A binder for this site on lysozyme faces a mixed chemical problem. Helices present greasy side chains beside charged and polar ones, so covering the nonpolar surface risks stripping water from groups that then need new hydrogen-bond partners.

The target sequence is: MEFFTDRLRQELTTDEGCRYETYLCSENKLTGGIGHLILGTDEEYDKPIGSSISKERVTEWFEKDIQMTLDDCKKVYEDWDNMHEEVKLICANMMFQLGRPRYSGFKKKIQAVKDKQWLEAANQMQDSRWYNQTKNRADRLITRMKNIATIATLDMINDV

The starting nanobody is: EVQLVESGGGLVQAGGSLRLSCAASGFTVSSNLMTWYRQAPGKEREWVAAILELGFTLYADSVKGRFTISRDNSKNTVYLQMNSLKPEDTAVYYCNVFIRESPYTVKKYWGQGTQVTVSS

The predicted pose of the binder on its target:
């Protein structure tokens, strides 16, 4: 549990970056910390763009956002706790980036993951606007899914 | 009923080529993991090549660069093109399919094999 979450923290910090001031993301939304969308419930919502964010506040946001991401993954994947650890990391990373509404639109990818069809999942991840819009991050996640598929295939082949 | 029928085996001189065919029925080759294995006399059956659902291919080190696995979806058939054959390639060659029946269950089906003999 802690080992999985620590890996997820490392991945997301790398992929999102960390900023100690508020800014507008590429979608023109108020953002701060480690990819945190600043909402009307956050006191920073009403502050000027560029306002400082403490390290403690960034950590508070990140831990809440990770927990929400994991809760959302459990809503999408009923068997989440028994899923392959590397697949869980890929799915959680993507969920953190997209949020559950956008993530839930990947219906064929979601079904492929549930069916342990790792190559099909990778194909569906690649066949998307998300892939074209965030190509470097998406390529890393897709490559990891393909590597899982290769290892699983070799395991089946050698178990003959 | 799942069936796999290998053909194309025979006697060939070292350095020669053969193409094996695996005609499949009862399932779709493009939707399943298709493989070739071989078994030489007195040896354990060993994996040779695989073609995955999306056309991705894998090869054993001993055949890389010499053998090519492919498929023709319209004929529901998988092929093994064997070039630069060596006496060490002498074996019965088996076509195999892995069919996933659930997230937790995979079944394996085998053909009866085709003999390949490579003379020095």
């Amino acid at each position: 549990m802690e080992f999985f979450t620590d890996r997820l923290r490392q991945e997301l910090t790398t992929d999102e970056g960390c900023r100690y001031e508020t800014y507008l993301c590429s979608e023109n939304k108020l953002t701060g910390g480690i990819g945190h969308l600043i909402l009307g419930t956050d006191e920073e919502y009403d502050k000027p763009i560029g306002s400082s964010i403490s390290k403690e506040r960034v950590t508070e946001w990140f831990e809440k956002d990770i927990q929400m991401t994991l809760d959302d993954c459990k809503k999408v994947y009923e068997d989440w706790d028994n899923m392959h650890e590397e697949v869980k990391l890929i799915c959680a990373n993507m969920m953190f980036q997209l949020g559950r509404p956008r993530y839930s639109g990947f219906k064929k990818k979601i079904q492929a993951v549930k069916d342990k069809q790792w190559l099909e999942a990778a194909n569906q991840m690649q066949d998307s606007r998300w892939y074209n819009q965030t190509k470097n991050r998406a390529d890393r996640l897709i490559t990891r899914m393909k590597n899982i598929a290769t290892i699983a295939t070799l395991d089946m082949i050698n178990d003959v | 009923e799942v069936q796999l029928v290998e053909s194309g085996g025979g006697l060939v001189q070292a350095g020669g080529s053969l193409r094996l065919s695996c005609a499949a029925s009862g399932f779709t080759v493009s939707s399943n993991l298709m493989t070739w294995y071989r078994q030489a006399p007195g040896k354990e059956r060993e994996w040779v090549a695989a073609i995955l659902e999306l056309g991705f291919t894998l090869y054993a080190d001993s055949v890389k660069g010499r053998f090519t696995i492919s498929r023709d979806n319209s004929k529901n058939t998988v092929y093994l093109q064997m070039n630069s054959l060596k006496p060490e390639d002498t074996a019965v060659y088996y076509c195999n399919v892995f069919i996933r029946e659930s997230p937790y269950t995979v079944k394996k089906y085998w053909g009866q094999g085709t003999q390949v003999t490579v003379s020095s």

Residues are numbered sequentially along each chain, not by an antibody scheme, and every mutation is in the binder. All structures and binding changes here are computed predictions, not experimental observations.

## Candidate 1

Predicted affinity falls sharply with L52Y/Y104S, relative to the starting design. Originally, binder Leu52 rests against target Leu119 and Thr153, while binder Tyr104 hydrogen-bonds to target Asp79 and lies against Lys116. The variant has no reliable bound structure, so crowding at 52 and lost contact at 104 are only possible explanations.

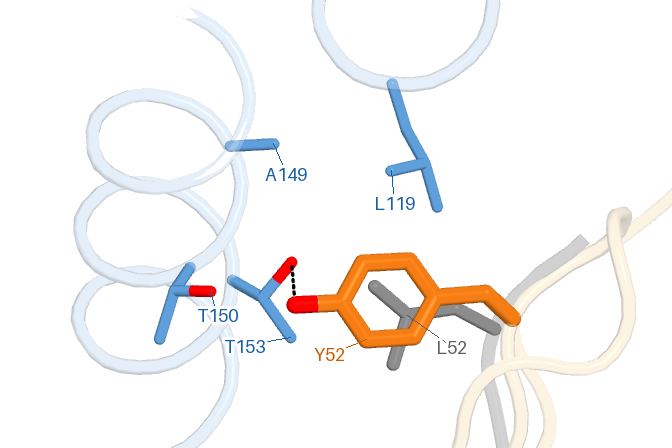
L52Y near target Leu119 and Thr153, with the old side chain gray, the new one orange and target residues blue. Dashes in these pictures mark polar contacts in a single prediction; the text follows the consensus of the predictions, so the two can differ.

## Candidate 2

The predicted outcome of L54N/L58I/I99R/R100P is a large loss of binding. In CDR2, Leu54 normally touches target Leu119 and Asn123, and Leu58 touches target Thr153; the two CDR3 residues offer little contact. With no dependable pose, the blame cannot be assigned.

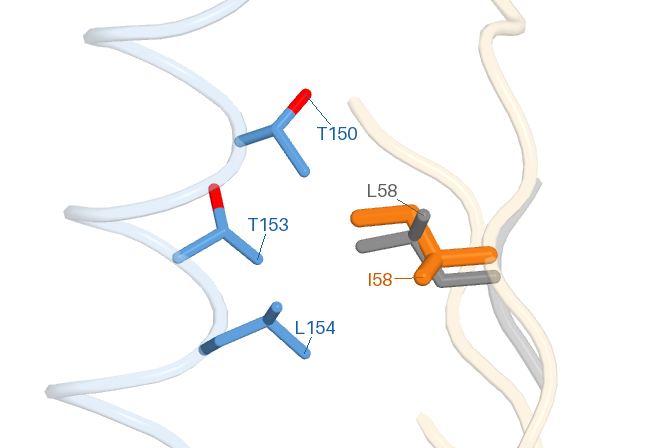
L58I near target Thr150, Thr153 and Leu154.

## Candidate 3

L52Q/F98H is expected to strengthen binding. Gln52 keeps leucine's contacts with target Leu119 and Thr153. In CDR3, His98 gives up phenylalanine's contact with target Val160, but stays against Met156 and Ile157 and hydrogen-bonds to the Met156 backbone. A ring with polar nitrogens plausibly suits this mixed surface.

Elsewhere, binder Leu33 reaches target Ile157, binder Arg45 reaches target Val160, and binder Trp47 hydrogen-bonds to target Asn158. Both mutations carry forward.

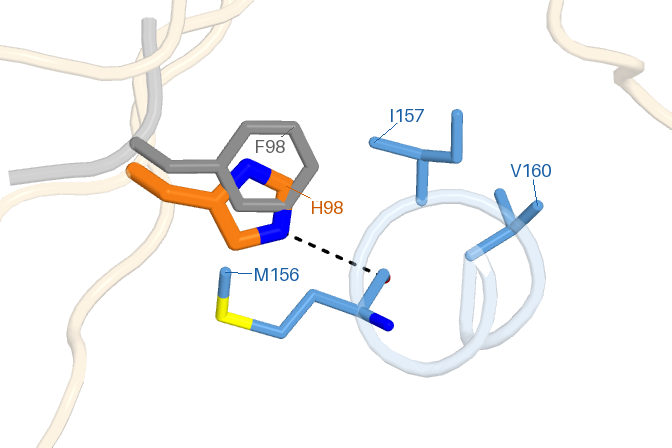
F98H near target Met156, Ile157 and Val160.

## Candidate 4

Introduced into the best design so far, L54Y/R100Y/P103R/Y104R severely impairs predicted binding, and no convincing complex emerges. Binder Pro103 and Tyr104 had both rested on target Lys116, so two arginines here may bring charge repulsion, along with the loss of proline's rigidity.

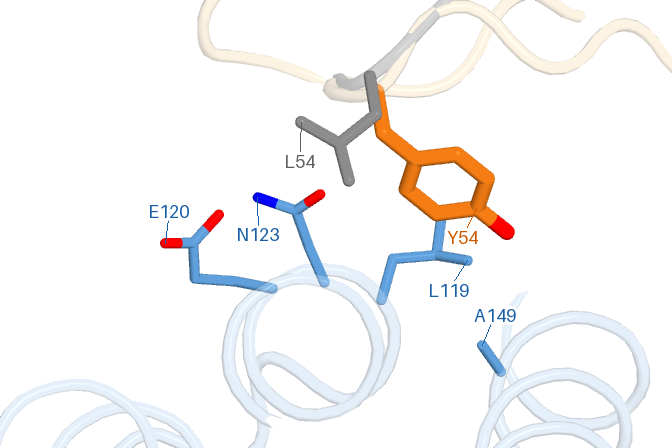
L54Y, laid onto the earlier pose, near target Leu119, Glu120 and Asn123.

## Candidate 5

In the model, F56I/K108I leaves the binder about as sticky as before. Ile56 takes over phenylalanine's contact with target Leu119. Ile108 merely grazes target Val160, surrendering lysine's hydrogen bonds to the Asp159 and Val160 backbone. Those bonds may be worth little, or a new contact between binder Leu54 and target Asn123 may compensate. Neither mutation is kept.

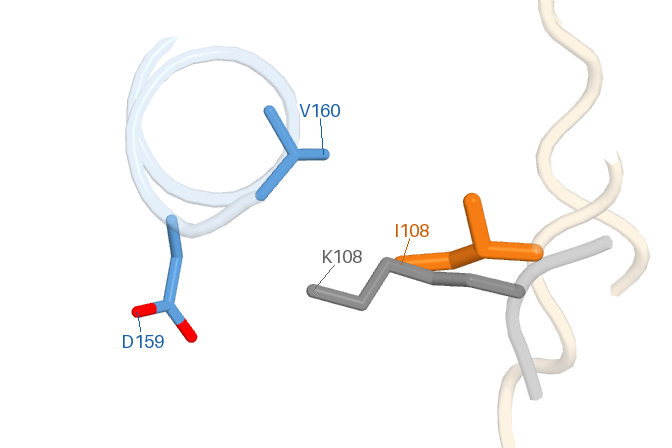
K108I near target Asp159 and Val160.

## Candidate 6

Predicted affinity drops steeply following Q52F/L54M/R100D/P103E. Binder residues 52 and 54 had shared target Leu119, and Pro103 had touched target Asp115 and Lys116. No trustworthy pose remains, but a ring at 52 may again be too bulky, and new acids near target Asp115 may be repelled.

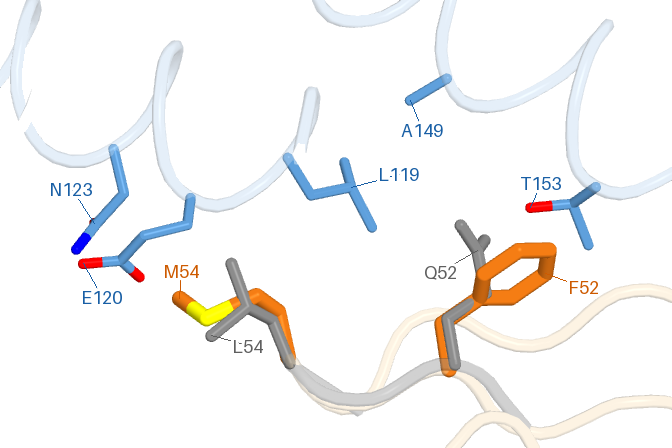
Q52F/L54M, laid onto the earlier pose, near target Leu119, Asn123 and Thr153.

## Candidate 7

The computed outcome of Q52L/L54Y/E101I/V106T is a gain in binding. Where binder Leu54 touched only target Leu119, Tyr54 lies against Glu120 and Asn123 and hydrogen-bonds to both. Tyrosine offers a broad face and a hydroxyl, a good match for these polar neighbors.

Leu52 keeps the same partners as glutamine, Ile101 makes no lasting contact, and Thr106 loosens valine's hold on target Met156. Binder Glu53 and Arg100 also settle against target Leu119 and Gln117, respectively. Tyr54 is the likeliest contributor, though it is not isolated and also appeared in candidate 4. All four mutations carry forward.

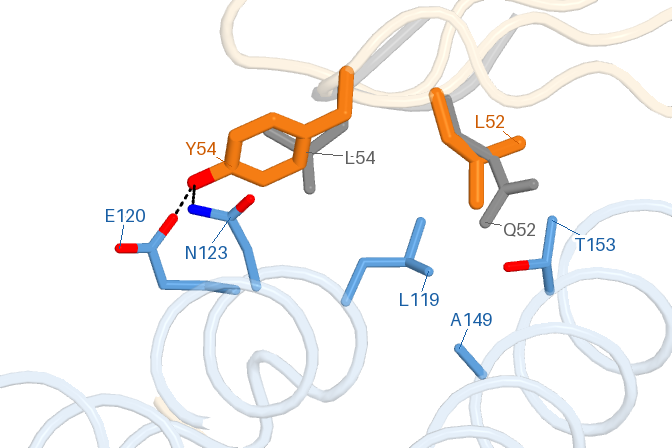
Q52L/L54Y near target Leu119, Glu120, Asn123 and Thr153.

## Candidate 8

There is reason to expect much weaker binding from L58Q/H98L/P103R/Y104H. Binder Leu58 had covered target Thr153 and Leu154, where glutamine is a less greasy partner, and leucine at 98 removes the ring beside target Met156 and Ile157. The CDR3 tip changes too, and no credible pose separates these effects.

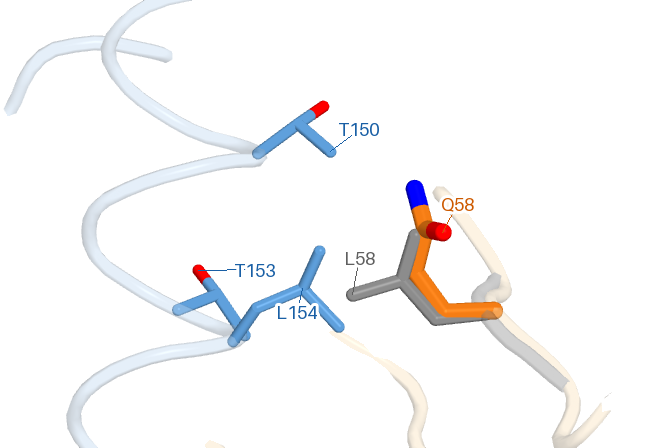
L58Q, laid onto the earlier pose, near target Thr150, Thr153 and Leu154.

## Candidate 9

Placed in the best design so far, L33M/H98L/P103N/Y104L greatly weakens predicted binding, leaving the pose uncertain. Leu33 in CDR1 had bridged target Thr153 and Ile157, which flexible methionine may do less well. As in candidate 8, the binder also loses His98 and Pro103, making both suspects.

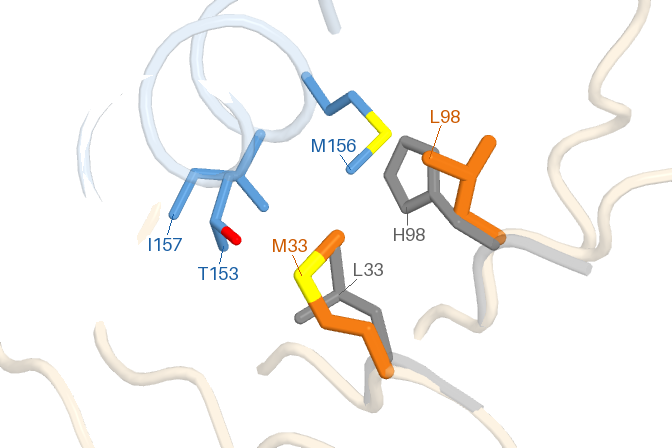
L33M/H98L, laid onto the earlier pose, near target Thr153, Met156 and Ile157.

## Candidate 10

A50L/Y54R/L58R/P103A renders the modelled binder far less sticky, with no well-defined complex. Binder Ala50 only brushes target Ile157, but there may be no room for leucine. The arginines replace Tyr54, with its hydrogen bonds, and Leu58, putting charge beside target Leu154.

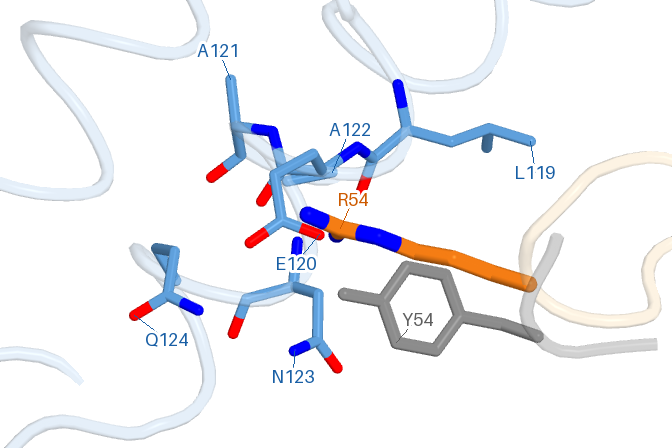
Y54R, laid onto the earlier pose, near target Leu119, Glu120 and Asn123.

## Candidate 11

Predicted affinity decreases with Y54K/Y104L. Lysine might seem a natural partner for target Glu120, yet Lys54 scarcely reaches it or Asn123, and tyrosine's hydrogen bonds to both disappear. Leu104 stays against target Lys116 but cannot hydrogen-bond to Asp79. Either loss could explain the decline.

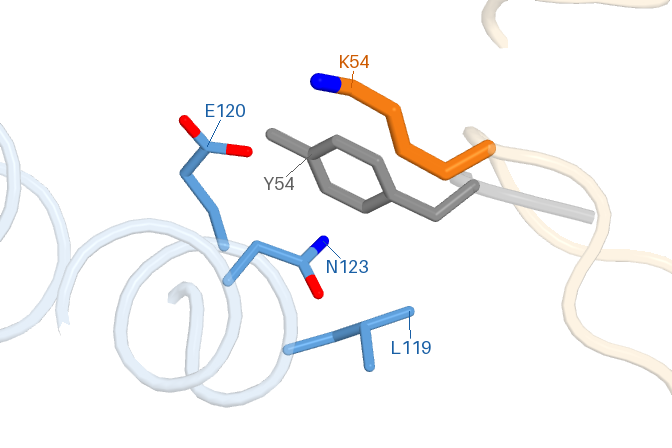
Y54K near target Leu119, Glu120 and Asn123.

## Candidate 12

The predicted result of E53P/Y104L is a gain in binding. Pro53 touches target Leu119 less than glutamate did, and Leu104 again keeps target Lys116 while forfeiting the bond to Asp79. Binder Thr106 regains target Met156, and binder Pro103 leaves target Lys116.

These contacts do not readily explain the gain; proline may stiffen CDR2 or usefully remove a charge. Since Y104L appears here too, Y54K becomes the likelier cause of the decline in candidate 11. E53P and Y104L both carry forward.

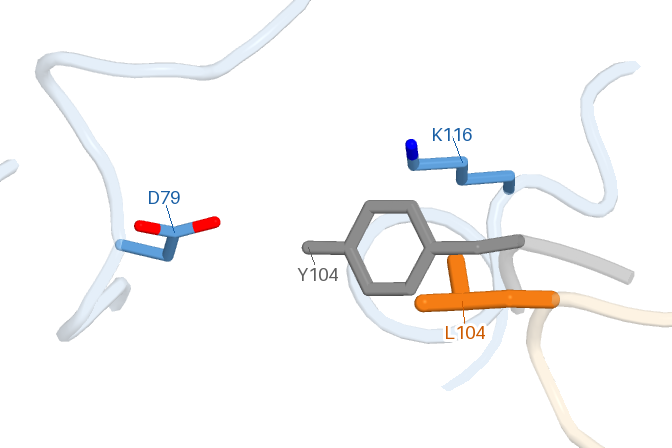
Y104L near target Asp79 and Lys116.

## Candidate 13

L52M/F56E/L58I/L104F is expected to weaken binding. Met52 retains target Leu119 and Thr153, but Ile58 trades Thr153 for Leu154, and Glu56, like phenylalanine, only skims the surface. Phe104 adds contact with target Asp115, while binder Thr106 loses target Met156. The new contacts apparently fail to offset poorer packing or the charge near target Leu119.

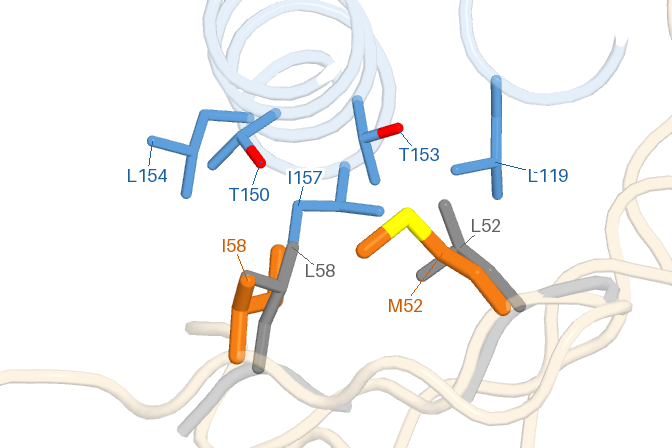
L52M/L58I near target Leu119, Thr153 and Leu154.

## Candidate 14

Added to the best design so far, F56R/L58F badly impairs predicted binding. Binder Phe56 had only light contact with target Leu119 and Thr150, while Leu58 sat against Thr153. Lacking a reliable pose, we can only suspect that the ring at 58 is too large or the charge at 56 unwelcome.

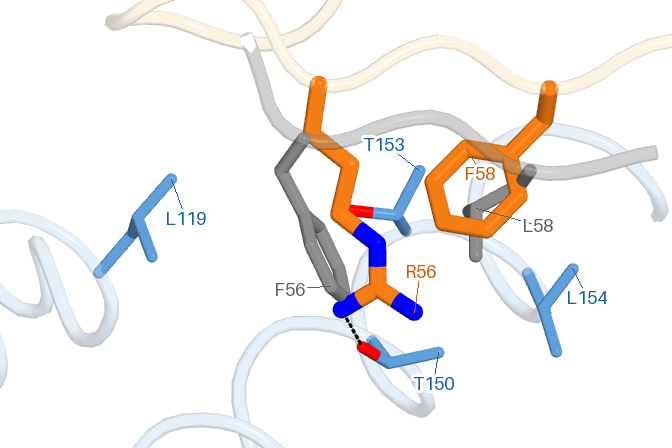
F56R/L58F near target Leu119, Thr150, Thr153 and Leu154.

## Candidate 15

In the model, L52P/L58I makes the binder much less sticky. Pro52 loses target Thr153 and hardly reaches Leu119, whereas Ile58 keeps Thr153 and adds Leu154. Proline probably leaves a gap or distorts the loop, although isoleucine cannot be cleared, having appeared only in weaker candidates.

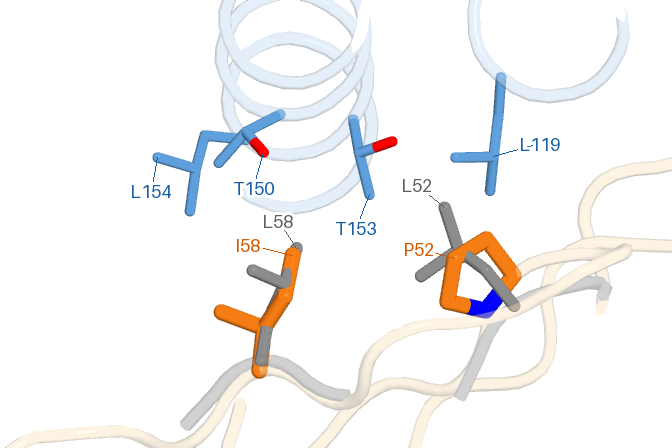
L52P/L58I near target Leu119, Thr153 and Leu154.

## Candidate 16

Computed affinity declines following F56L/H98F/R100P/K108R. Leu56 remains peripheral, and Phe98 keeps histidine's partners, but Pro100 loses target Gln117. Arg108 moves its hydrogen bond from the backbone of target Asp159 to that of Met156 and touches Val160. Binder Leu33 and Tyr37 stop packing against target Ile157, and binder Arg45 leaves target Val160, suggesting a looser grip on this end of the site.

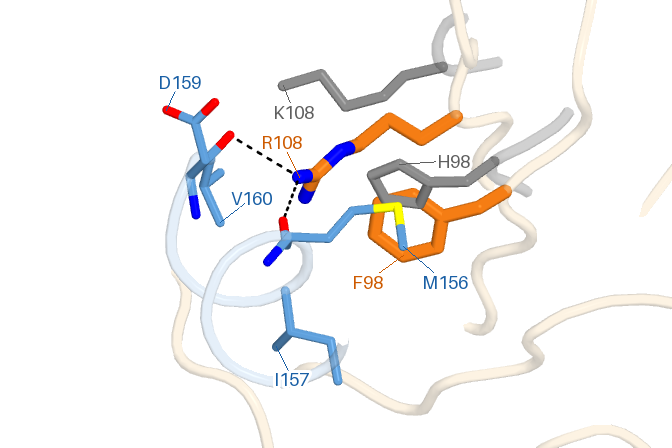
H98F/K108R near target Met156, Ile157, Asp159 and Val160.

## Candidate 17

The predicted outcome of Y54K/L58H is a heavy loss of binding, without a dependable pose. Lysine again displaces the tyrosine that engages target Leu119, Glu120 and Asn123, while histidine puts a polar ring where leucine met target Thr153. The drop is larger than in candidate 11, hinting that His58 adds a cost.

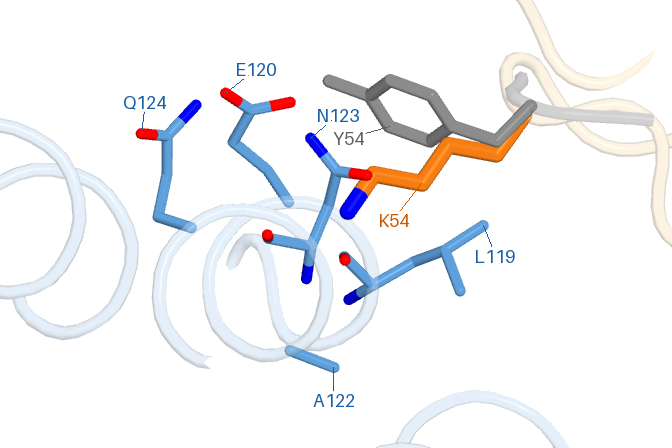
Y54K, laid onto the earlier pose, near target Leu119, Glu120 and Asn123.

## What the predictions favor

The best design overall is candidate 12, carrying E53P/L54Y/F98H/E101I/Y104L/V106T. It is predicted to bind far better than the start, with moderate confidence in the modelled interface.

Its sequence is: EVQLVESGGGLVQAGGSLRLSCAASGFTVSSNLMTWYRQAPGKEREWVAAILPYGFTLYADSVKGRFTISRDNSKNTVYLQMNSLKPEDTAVYYCNVHIRISPLTTKKYWGQGTQVTVSS

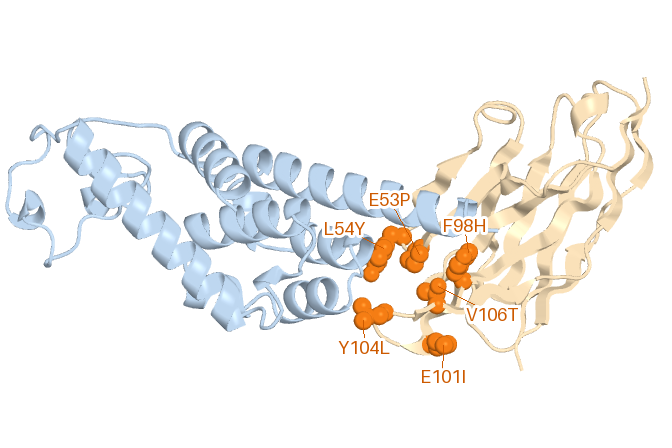
The final complex, with the target pale blue, the binder pale orange and side chains that differ from the start as orange spheres.

The predictions favor a largely nonpolar core with polar groups placed where they find partners. Binder Leu33, Thr35, Tyr37 and Trp47 surround target Ile157, with Tyr37 hydrogen-bonding to its backbone and Trp47 to target Asn158. Binder Arg45 and Trp110 cover target Val160. Histidine is preferred at binder position 98, beside target Met156 and Ile157.

In CDR2, the favored residues are a medium-sized one at 52, leucine or glutamine, against target Leu119 and Thr153; tyrosine at 54 for target Glu120 and Asn123; and leucine at 58 against target Thr153. At the CDR3 tip, proline is favored at 103, beside target Asp115, while leucine suffices at 104, against target Lys116.

The changes to avoid are aromatic rings or proline at 52, positive charge at 54, charge at 56, leucine at 98, and replacement of Leu58 or Pro103. Each was tried only alongside other mutations, so these cautions remain inferences.